Target: YCII-related domain-containing protein from Pseudomonadota

Target sequence: MKHYCCRLLAPRATFPGDMTPAEAAAMHEHAGYWRERMREGKVVVFGPVRDPVGAWGLAVLQLPDDEEPAALIDGDPVIRAGLGFRFEIHPMQAVLPESSRG

Starting minibinder sequence: SAEEIRARLERILRRLIEGVRELLAEFSREHPGFESDGTVFVYWLGEGKAIVSYYPEVNGEDKSQLMFFPVSEDTVDEIIEKVEEKLEEIVQ

Predicted structure:
């Protein structure tokens, strides 16, 4: 298993305070998308991060050695909507609690 | 201060998430065919407004909800009651 830190960046610093209806629908589908990837065993944790410099989204992936994270990222409805969201993807080492190793 | 405002908003957010999660768990226990993994997202839009998303399934059918609310510390319980009413509707 390889692990990745995926950081979803908002289109502007004033997000989510000025979220448009199109952005709200995309964020709703985006969260559902990663929920399904978690049911497939590909996500360790995901959720919005409240950062003083601007909110952003976190997804920590766990993928087989032969699977690339780009395909999952490109499938995200919030990326496909073309609304200015983008991901930064960083390989990482993961230390997991014993209860989450299932 | 900005930090005090943020802390208050985080308390409101936590109460909403926990309240909706508790409803999802309750409905999962009480209604055959209702399933939820407990996923709830709440986004502050500023100026006392929020978006609440949750993702129940009923008899294998996706019943995901996206709801908008005016929100204050004093209205959290009313919002949870409105989510409960929606859940009662979808289990029919």

All structures and changes in binding here are computed predictions, not measurements.

## Variant 1: Q65M and L66K

Problem: Is predicted binding better after Q65M and L66K in the binder's third strand, or not?

Solution: It is worse, so the starting design stays. Binder L66 rests against target A24 and H28, while binder Q65 only grazes that histidine. A charged lysine may suit this helical surface less well than leucine, but the variant cannot be placed reliably and neither replacement is tested alone.

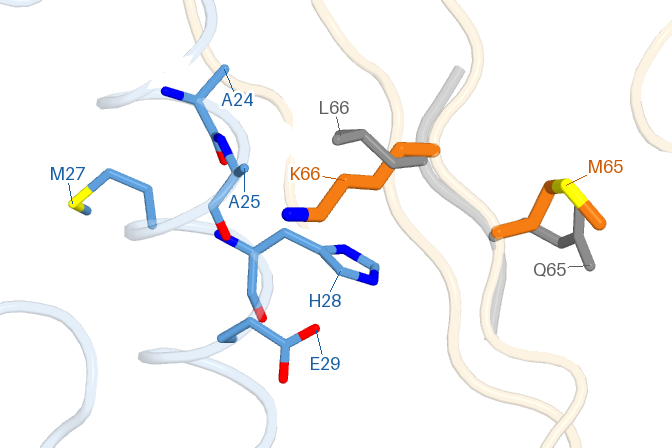
L66K and Q65M overlaid on the earlier pose near target A24, A25 and H28, with old side chains gray, new ones orange and target residues blue. Dashes in these pictures mark polar contacts in a single prediction; the description keeps to bonds found in a majority of the models.

## Variant 2: I51A and Y55H

Problem: What is the net effect on predicted binding of I51A with Y55H?

Solution: Essentially none, and the pair is not kept. In the binder's second strand, alanine gives up I51's packing against target M19. At loop position 55, histidine still lies against target H28, A31 and R35, loses G32, and trades a hydrogen bond to the H28 backbone for a backbone hydrogen bond with R35. New contacts elsewhere, including binder L66 against target A25, may offset the losses.

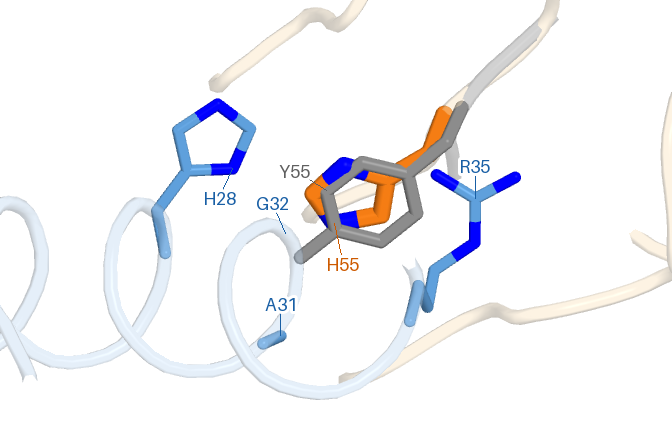
Y55H beside target H28, A31, G32 and R35.

## Variant 3: T39S and Y55F

Problem: If the binder's loops receive T39S and Y55F, does modelled binding suffer?

Solution: Yes, and the starting design remains. Binder T39 and Y55 both lean on target R35, and the tyrosine also hydrogen-bonds to the backbone of target H28. The replacements remove a methyl and a hydroxyl group, respectively. With no dependable model of this complex, the loss cannot be assigned to either.

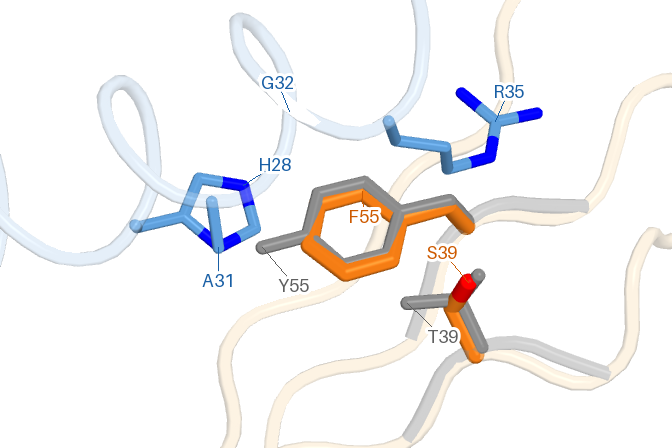
Y55F and T39S overlaid on the earlier pose near target H28, A31, G32 and R35.

## Variant 4: L9M and R14D

Problem: How does predicted affinity change with L9M and R14D in the binder's first helix?

Solution: It rises, and both replacements carry forward. Binder R14 has no lasting target contact, whereas D14 forms a salt bridge with target R50, and binder E10 loses its own. Exchanging a positive charge for a negative one near an arginine plausibly helps. Binder position 9 makes no stable contact either way, though its share is not isolated.

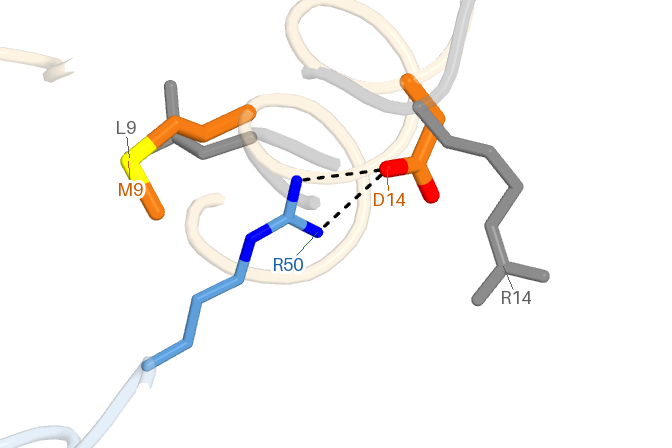
R14D and L9M with target R50.

## Variant 5: Y43F

Problem: Does Y43F in the binder's first strand weaken predicted binding?

Solution: No, it looks unaffected, and Y43 stays. Phenylalanine preserves the packing against target M27 and P48 and also reaches M19. In this setting, the aromatic ring seems to matter more than its hydroxyl.

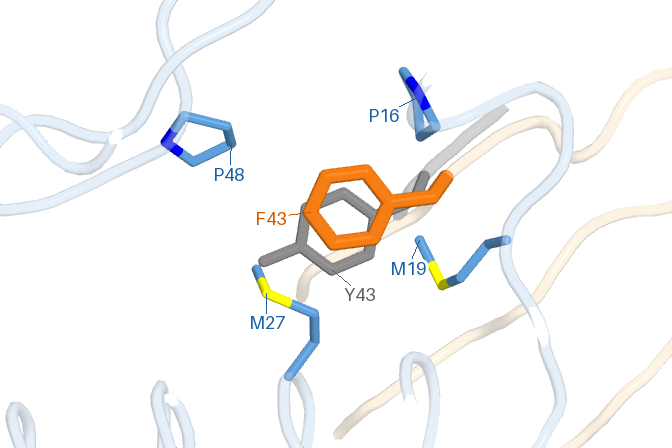
Y43F among target P16, M19, M27 and P48.

## Variant 6: D14A and E57W

Problem: Is binding expected to be better after D14A and E57W, or not?

Solution: It is expected to be far worse, and both are dropped. Binder D14 pairs with target R50, while E57, in a binder loop, pairs with target R39 despite the nearby negative charge of target E36. Neither alanine nor tryptophan can form a salt bridge. That may explain the fall, although the variant has no trustworthy pose to confirm it.

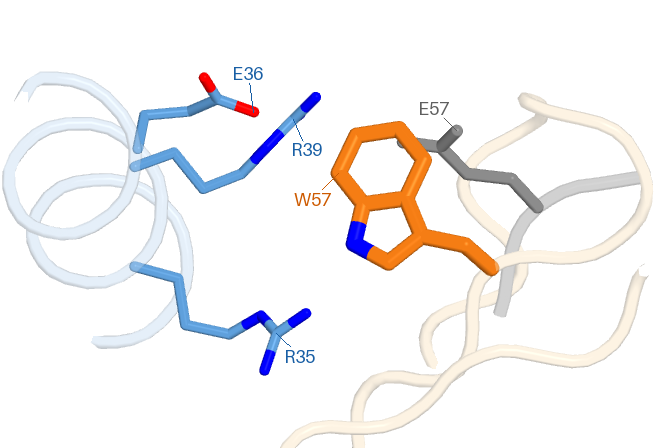
E57W near target R35, E36 and R39.

## Variant 7: I51A

Problem: What is the net effect when the best design so far receives I51A alone?

Solution: A gain in predicted binding, so A51 is kept. Isoleucine at this strand position contacts target M19 and A24, whereas alanine merely brushes A24. Meanwhile, binder L66 gains contact with target A25. The smaller side chain may let the target helix settle better against the sheet, but the contacts alone do not establish why it helps.

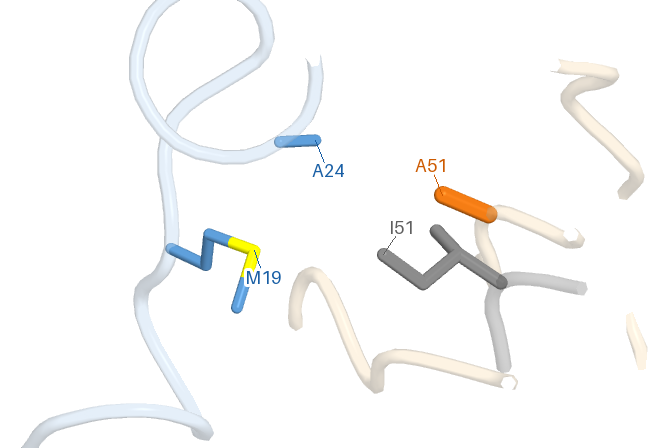
I51A beside target M19 and A24.

## Variant 8: D14P and F41Y

Problem: If D14P and F41Y are made, does predicted binding suffer?

Solution: Yes, and neither is retained. Proline removes the salt bridge to target R50 and tends to disrupt helices. In the binder's first strand, F41 contacts target A31, F46 and P48, but Y41 keeps only A31. Binder T39 also loses its packing against target R35. Either replacement could contribute.

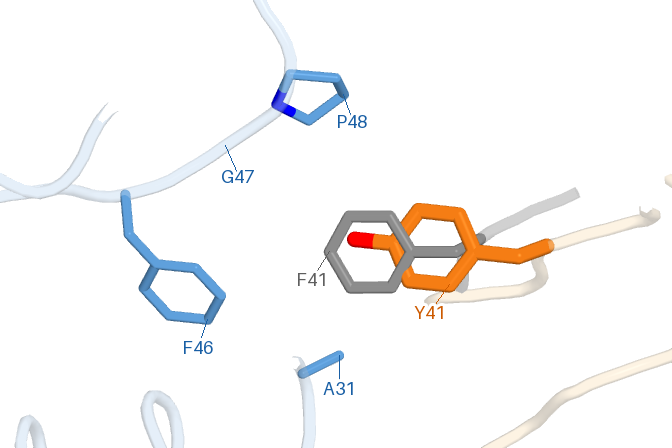
F41Y with target A31, F46, G47 and P48.

## Variant 9: L66M

Problem: What happens to predicted affinity with L66M?

Solution: It holds steady, so L66 stays. Methionine in the binder's third strand covers target A25 and H28 as leucine does, and adds A24. These similarly sized nonpolar side chains appear to serve the surface about equally well.

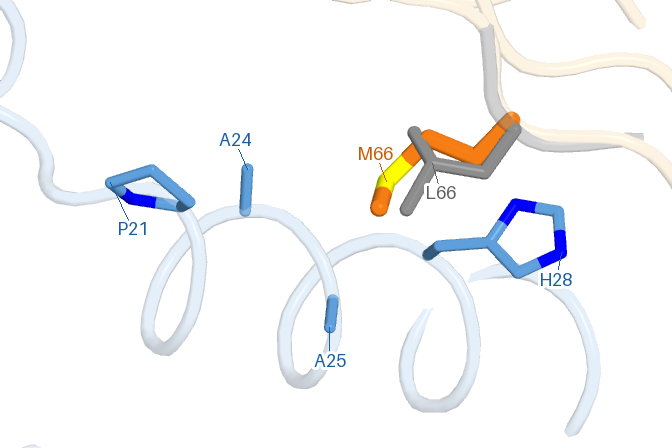
L66M near target P21, A24, A25 and H28.

## Variant 10: A7E

Problem: Does A7E in the binder's first helix weaken modelled binding?

Solution: No, it looks much the same, and A7 remains. Neither alanine nor glutamate makes a persistent target contact here. Adding negative charge to this helix seems to achieve little without a partner in reach.

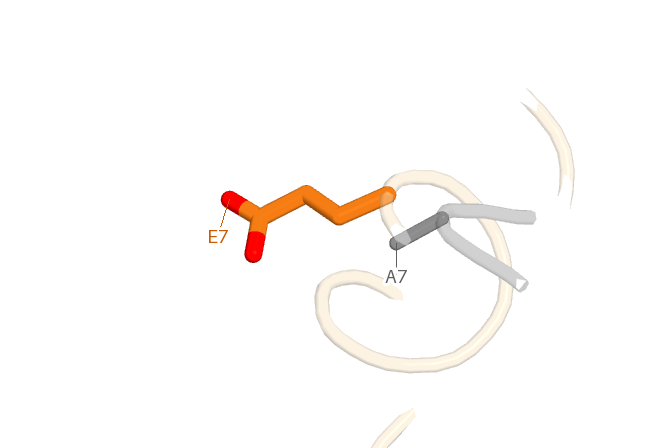
A7E, with no target residue close enough to draw.

## Variant 11: W44L and L66Y

Problem: Is predicted binding better after W44L and L66Y, or not?

Solution: It is far worse, and the pair is set aside. In the binder's first strand, W44 skims target P16, G17 and M19, and leucine loses the last of these. Binder Y66 lies against target A24, A25 and H28 and hydrogen-bonds to the alanines' backbone. Those added contacts do not explain the decline. Tyrosine's bulk or the missing tryptophan could be responsible.

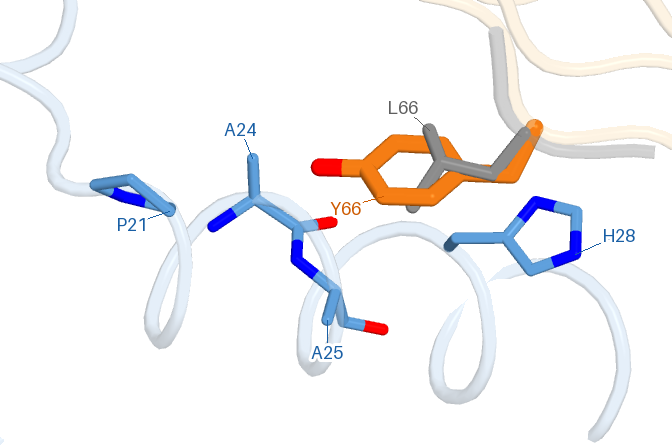
L66Y near target P21, A24, A25 and H28.

## Variant 12: D14W

Problem: What is the net effect of putting D14W into the best design so far?

Solution: A loss in predicted binding, so D14 stays. Tryptophan gives up the salt bridge with target R50 and finds no stable contact in return, while binder Y55 loses touch with target A31. Binder E10 resumes pairing with the arginine, apparently without making up the difference. This single replacement supports the value of an acid at position 14.

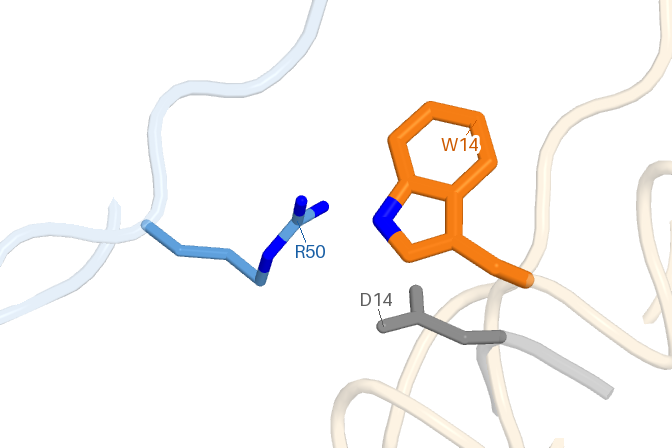
D14W with target R50.

## Variant 13: Y43F and E57K

Problem: If Y43F and E57K are made together, does computed binding suffer?

Solution: Yes, and both are left behind. Lysine turns the salt bridge with target R39 into a meeting of positive charges. Binder position 43 keeps target M27 but loses M19. Since Y43F alone is neutral in an earlier background, the charge reversal is the likelier cause, though it is not tested separately.

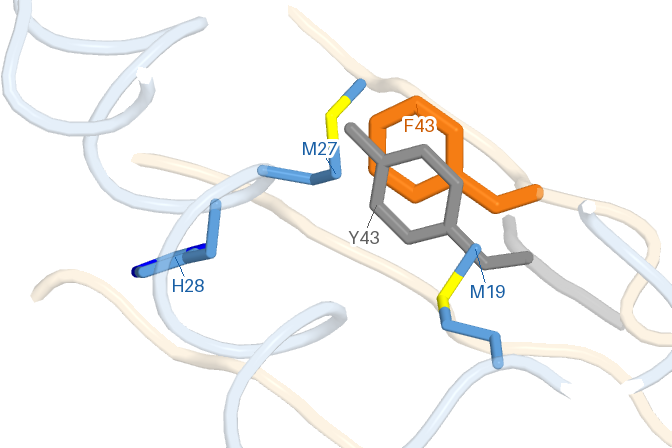
Y43F beside target M19, M27 and H28.

## Variant 14: Y54L

Problem: How does predicted affinity respond to Y54L in the binder's second strand?

Solution: It stays about level, and Y54 is retained. Both tyrosine and leucine make only glancing contact with target H28, which suggests that this side chain contributes little to the interface.

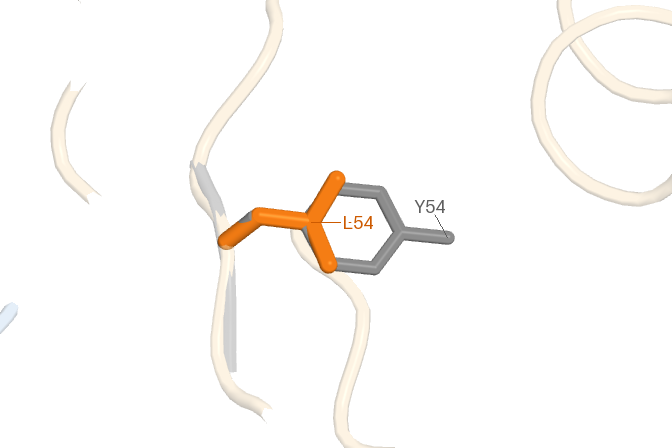
Y54L, with no target residue near enough to show.

## Variant 15: F41Y

Problem: Does F41Y on its own weaken predicted binding?

Solution: Yes, it does, so F41 stays. Both rings sit against target A31, F46 and P48, so lost contacts do not account for the result. A reasonable inference is that this nonpolar patch disfavors a hydroxyl, which is costly to remove from water without a hydrogen-bond partner.

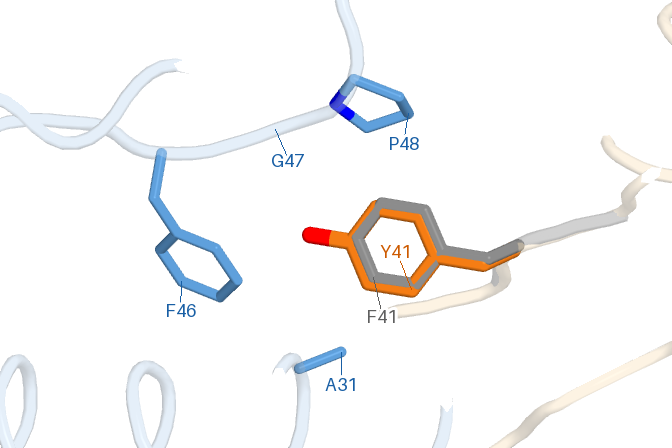
F41Y among target A31, F46, G47 and P48.

## Variant 16: L13E and Y55F

Problem: Is modelled binding better after L13E and Y55F, or not?

Solution: Far better, and this becomes the best design so far. In the binder's first helix, L13 has no stable target contact at this stage, whereas E13 joins D14 in pairing with target R50. Binder F55 gives up tyrosine's hydrogen bonding to target H28 but still covers H28, A31, G32 and R35. Binder Y43 also gains packing against target A24 and H28 and a hydrogen bond to the M27 backbone. Added charge pairing and a closer fit may both help, but neither replacement can take sole credit.

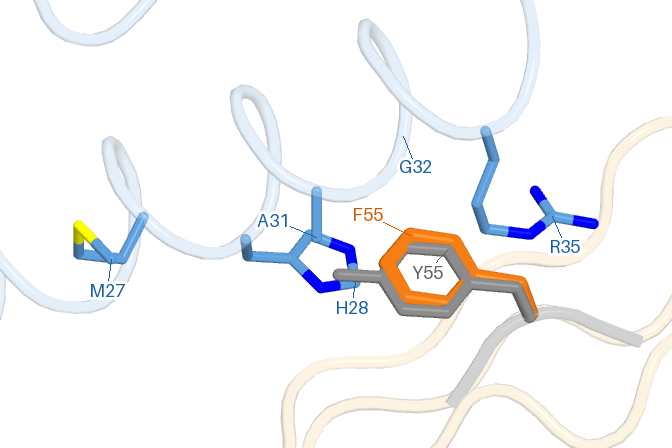
Y55F beside target M27, H28, A31, G32 and R35.

## Variant 17: Y43V and S64L

Problem: What is the net effect of adding Y43V and S64L to the best design so far?

Solution: A large loss in predicted binding, and neither is adopted. Binder Y43 spans target M19, A24, M27 and H28, while S64, in a binder loop, hardly reaches that histidine. Valine lacks both tyrosine's reach and its hydroxyl, making it a plausible cause. However, the replacements come together, and the variant's placement is uncertain.

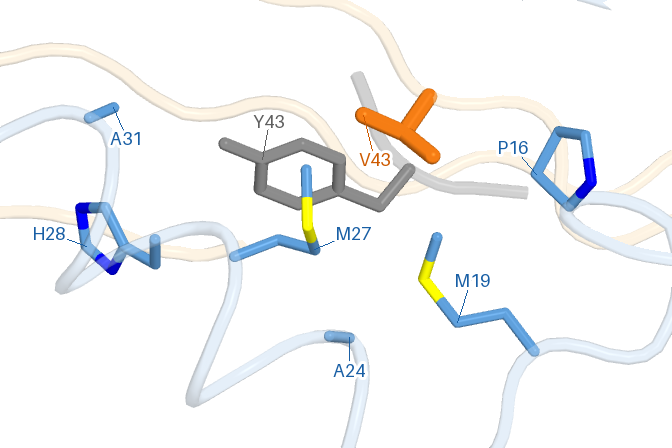
Y43V among target M19, A24, M27 and H28.

## Variant 18: L45Y and F55T

Problem: If L45Y and F55T are made, does predicted binding suffer?

Solution: Yes, severely, and both are discarded. In the binder's first strand, L45 contacts target M19 and P21, but tyrosine keeps only M19. Threonine at binder position 55 retains target R35 while losing H28, A31 and G32. Binder Y43 and W44 also shed contacts. Removing the loop's ring may loosen the wider interface, though the bulkier Y45 could contribute.

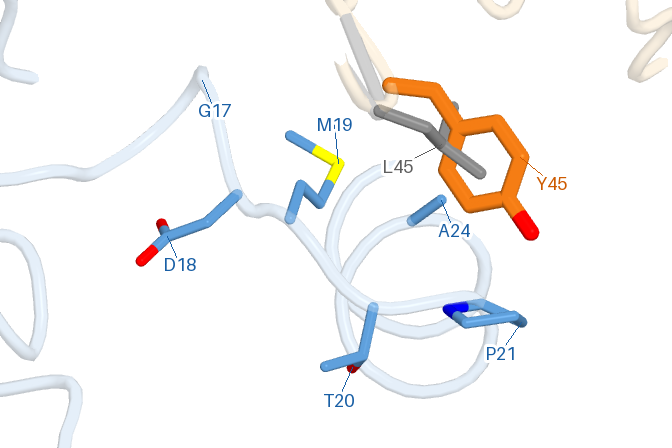
L45Y near target G17, M19, P21 and A24.

## The overall best design

The best design is variant 16, which carries L9M, L13E, R14D, I51A and Y55F. Its predicted binding is far better than that of the starting design, and its interface is modelled with confidence.

Final sequence: SAEEIRARMERIEDRLIEGVRELLAEFSREHPGFESDGTVFVYWLGEGKAAVSYFPEVNGEDKSQLMFFPVSEDTVDEIIEKVEEKLEEIVQ

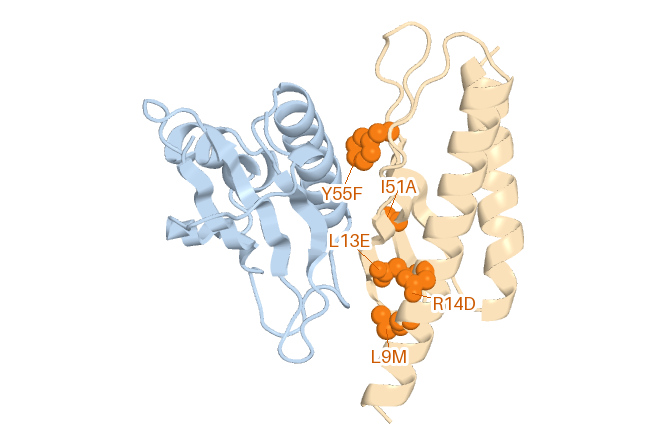
The whole final complex, with the target pale blue, the binder pale orange and side chains that differ from the start as orange spheres.

## What this target wants from a binder

The predictions favor an aromatic center. Phenylalanine at binder position 41 suits the nonpolar patch of target A31, F46 and P48. Binder Y43 covers target M19, A24, M27 and H28, and binder F55 lies along the target helix from H28 to R35. Some other rings are tolerated at 43 and 55, while paired replacements that remove either ring fare much worse.

Around that center, the predictions favor acids facing the target's arginines: binder E13 and D14 at R50, binder E57 at R39 and, though never varied, binder D37 at R35. They also favor a small alanine at binder position 51 and accept leucine or methionine at 66. In the final model, binder W44 and G46 add backbone hydrogen bonds to target M19 and G17, respectively.

The predictions argue against a hydroxyl on the ring at binder position 41 and against losing the acid at 14. With less certainty, because the evidence comes from paired replacements, they also discourage lysine or tryptophan at 57 and lysine or tyrosine at 66.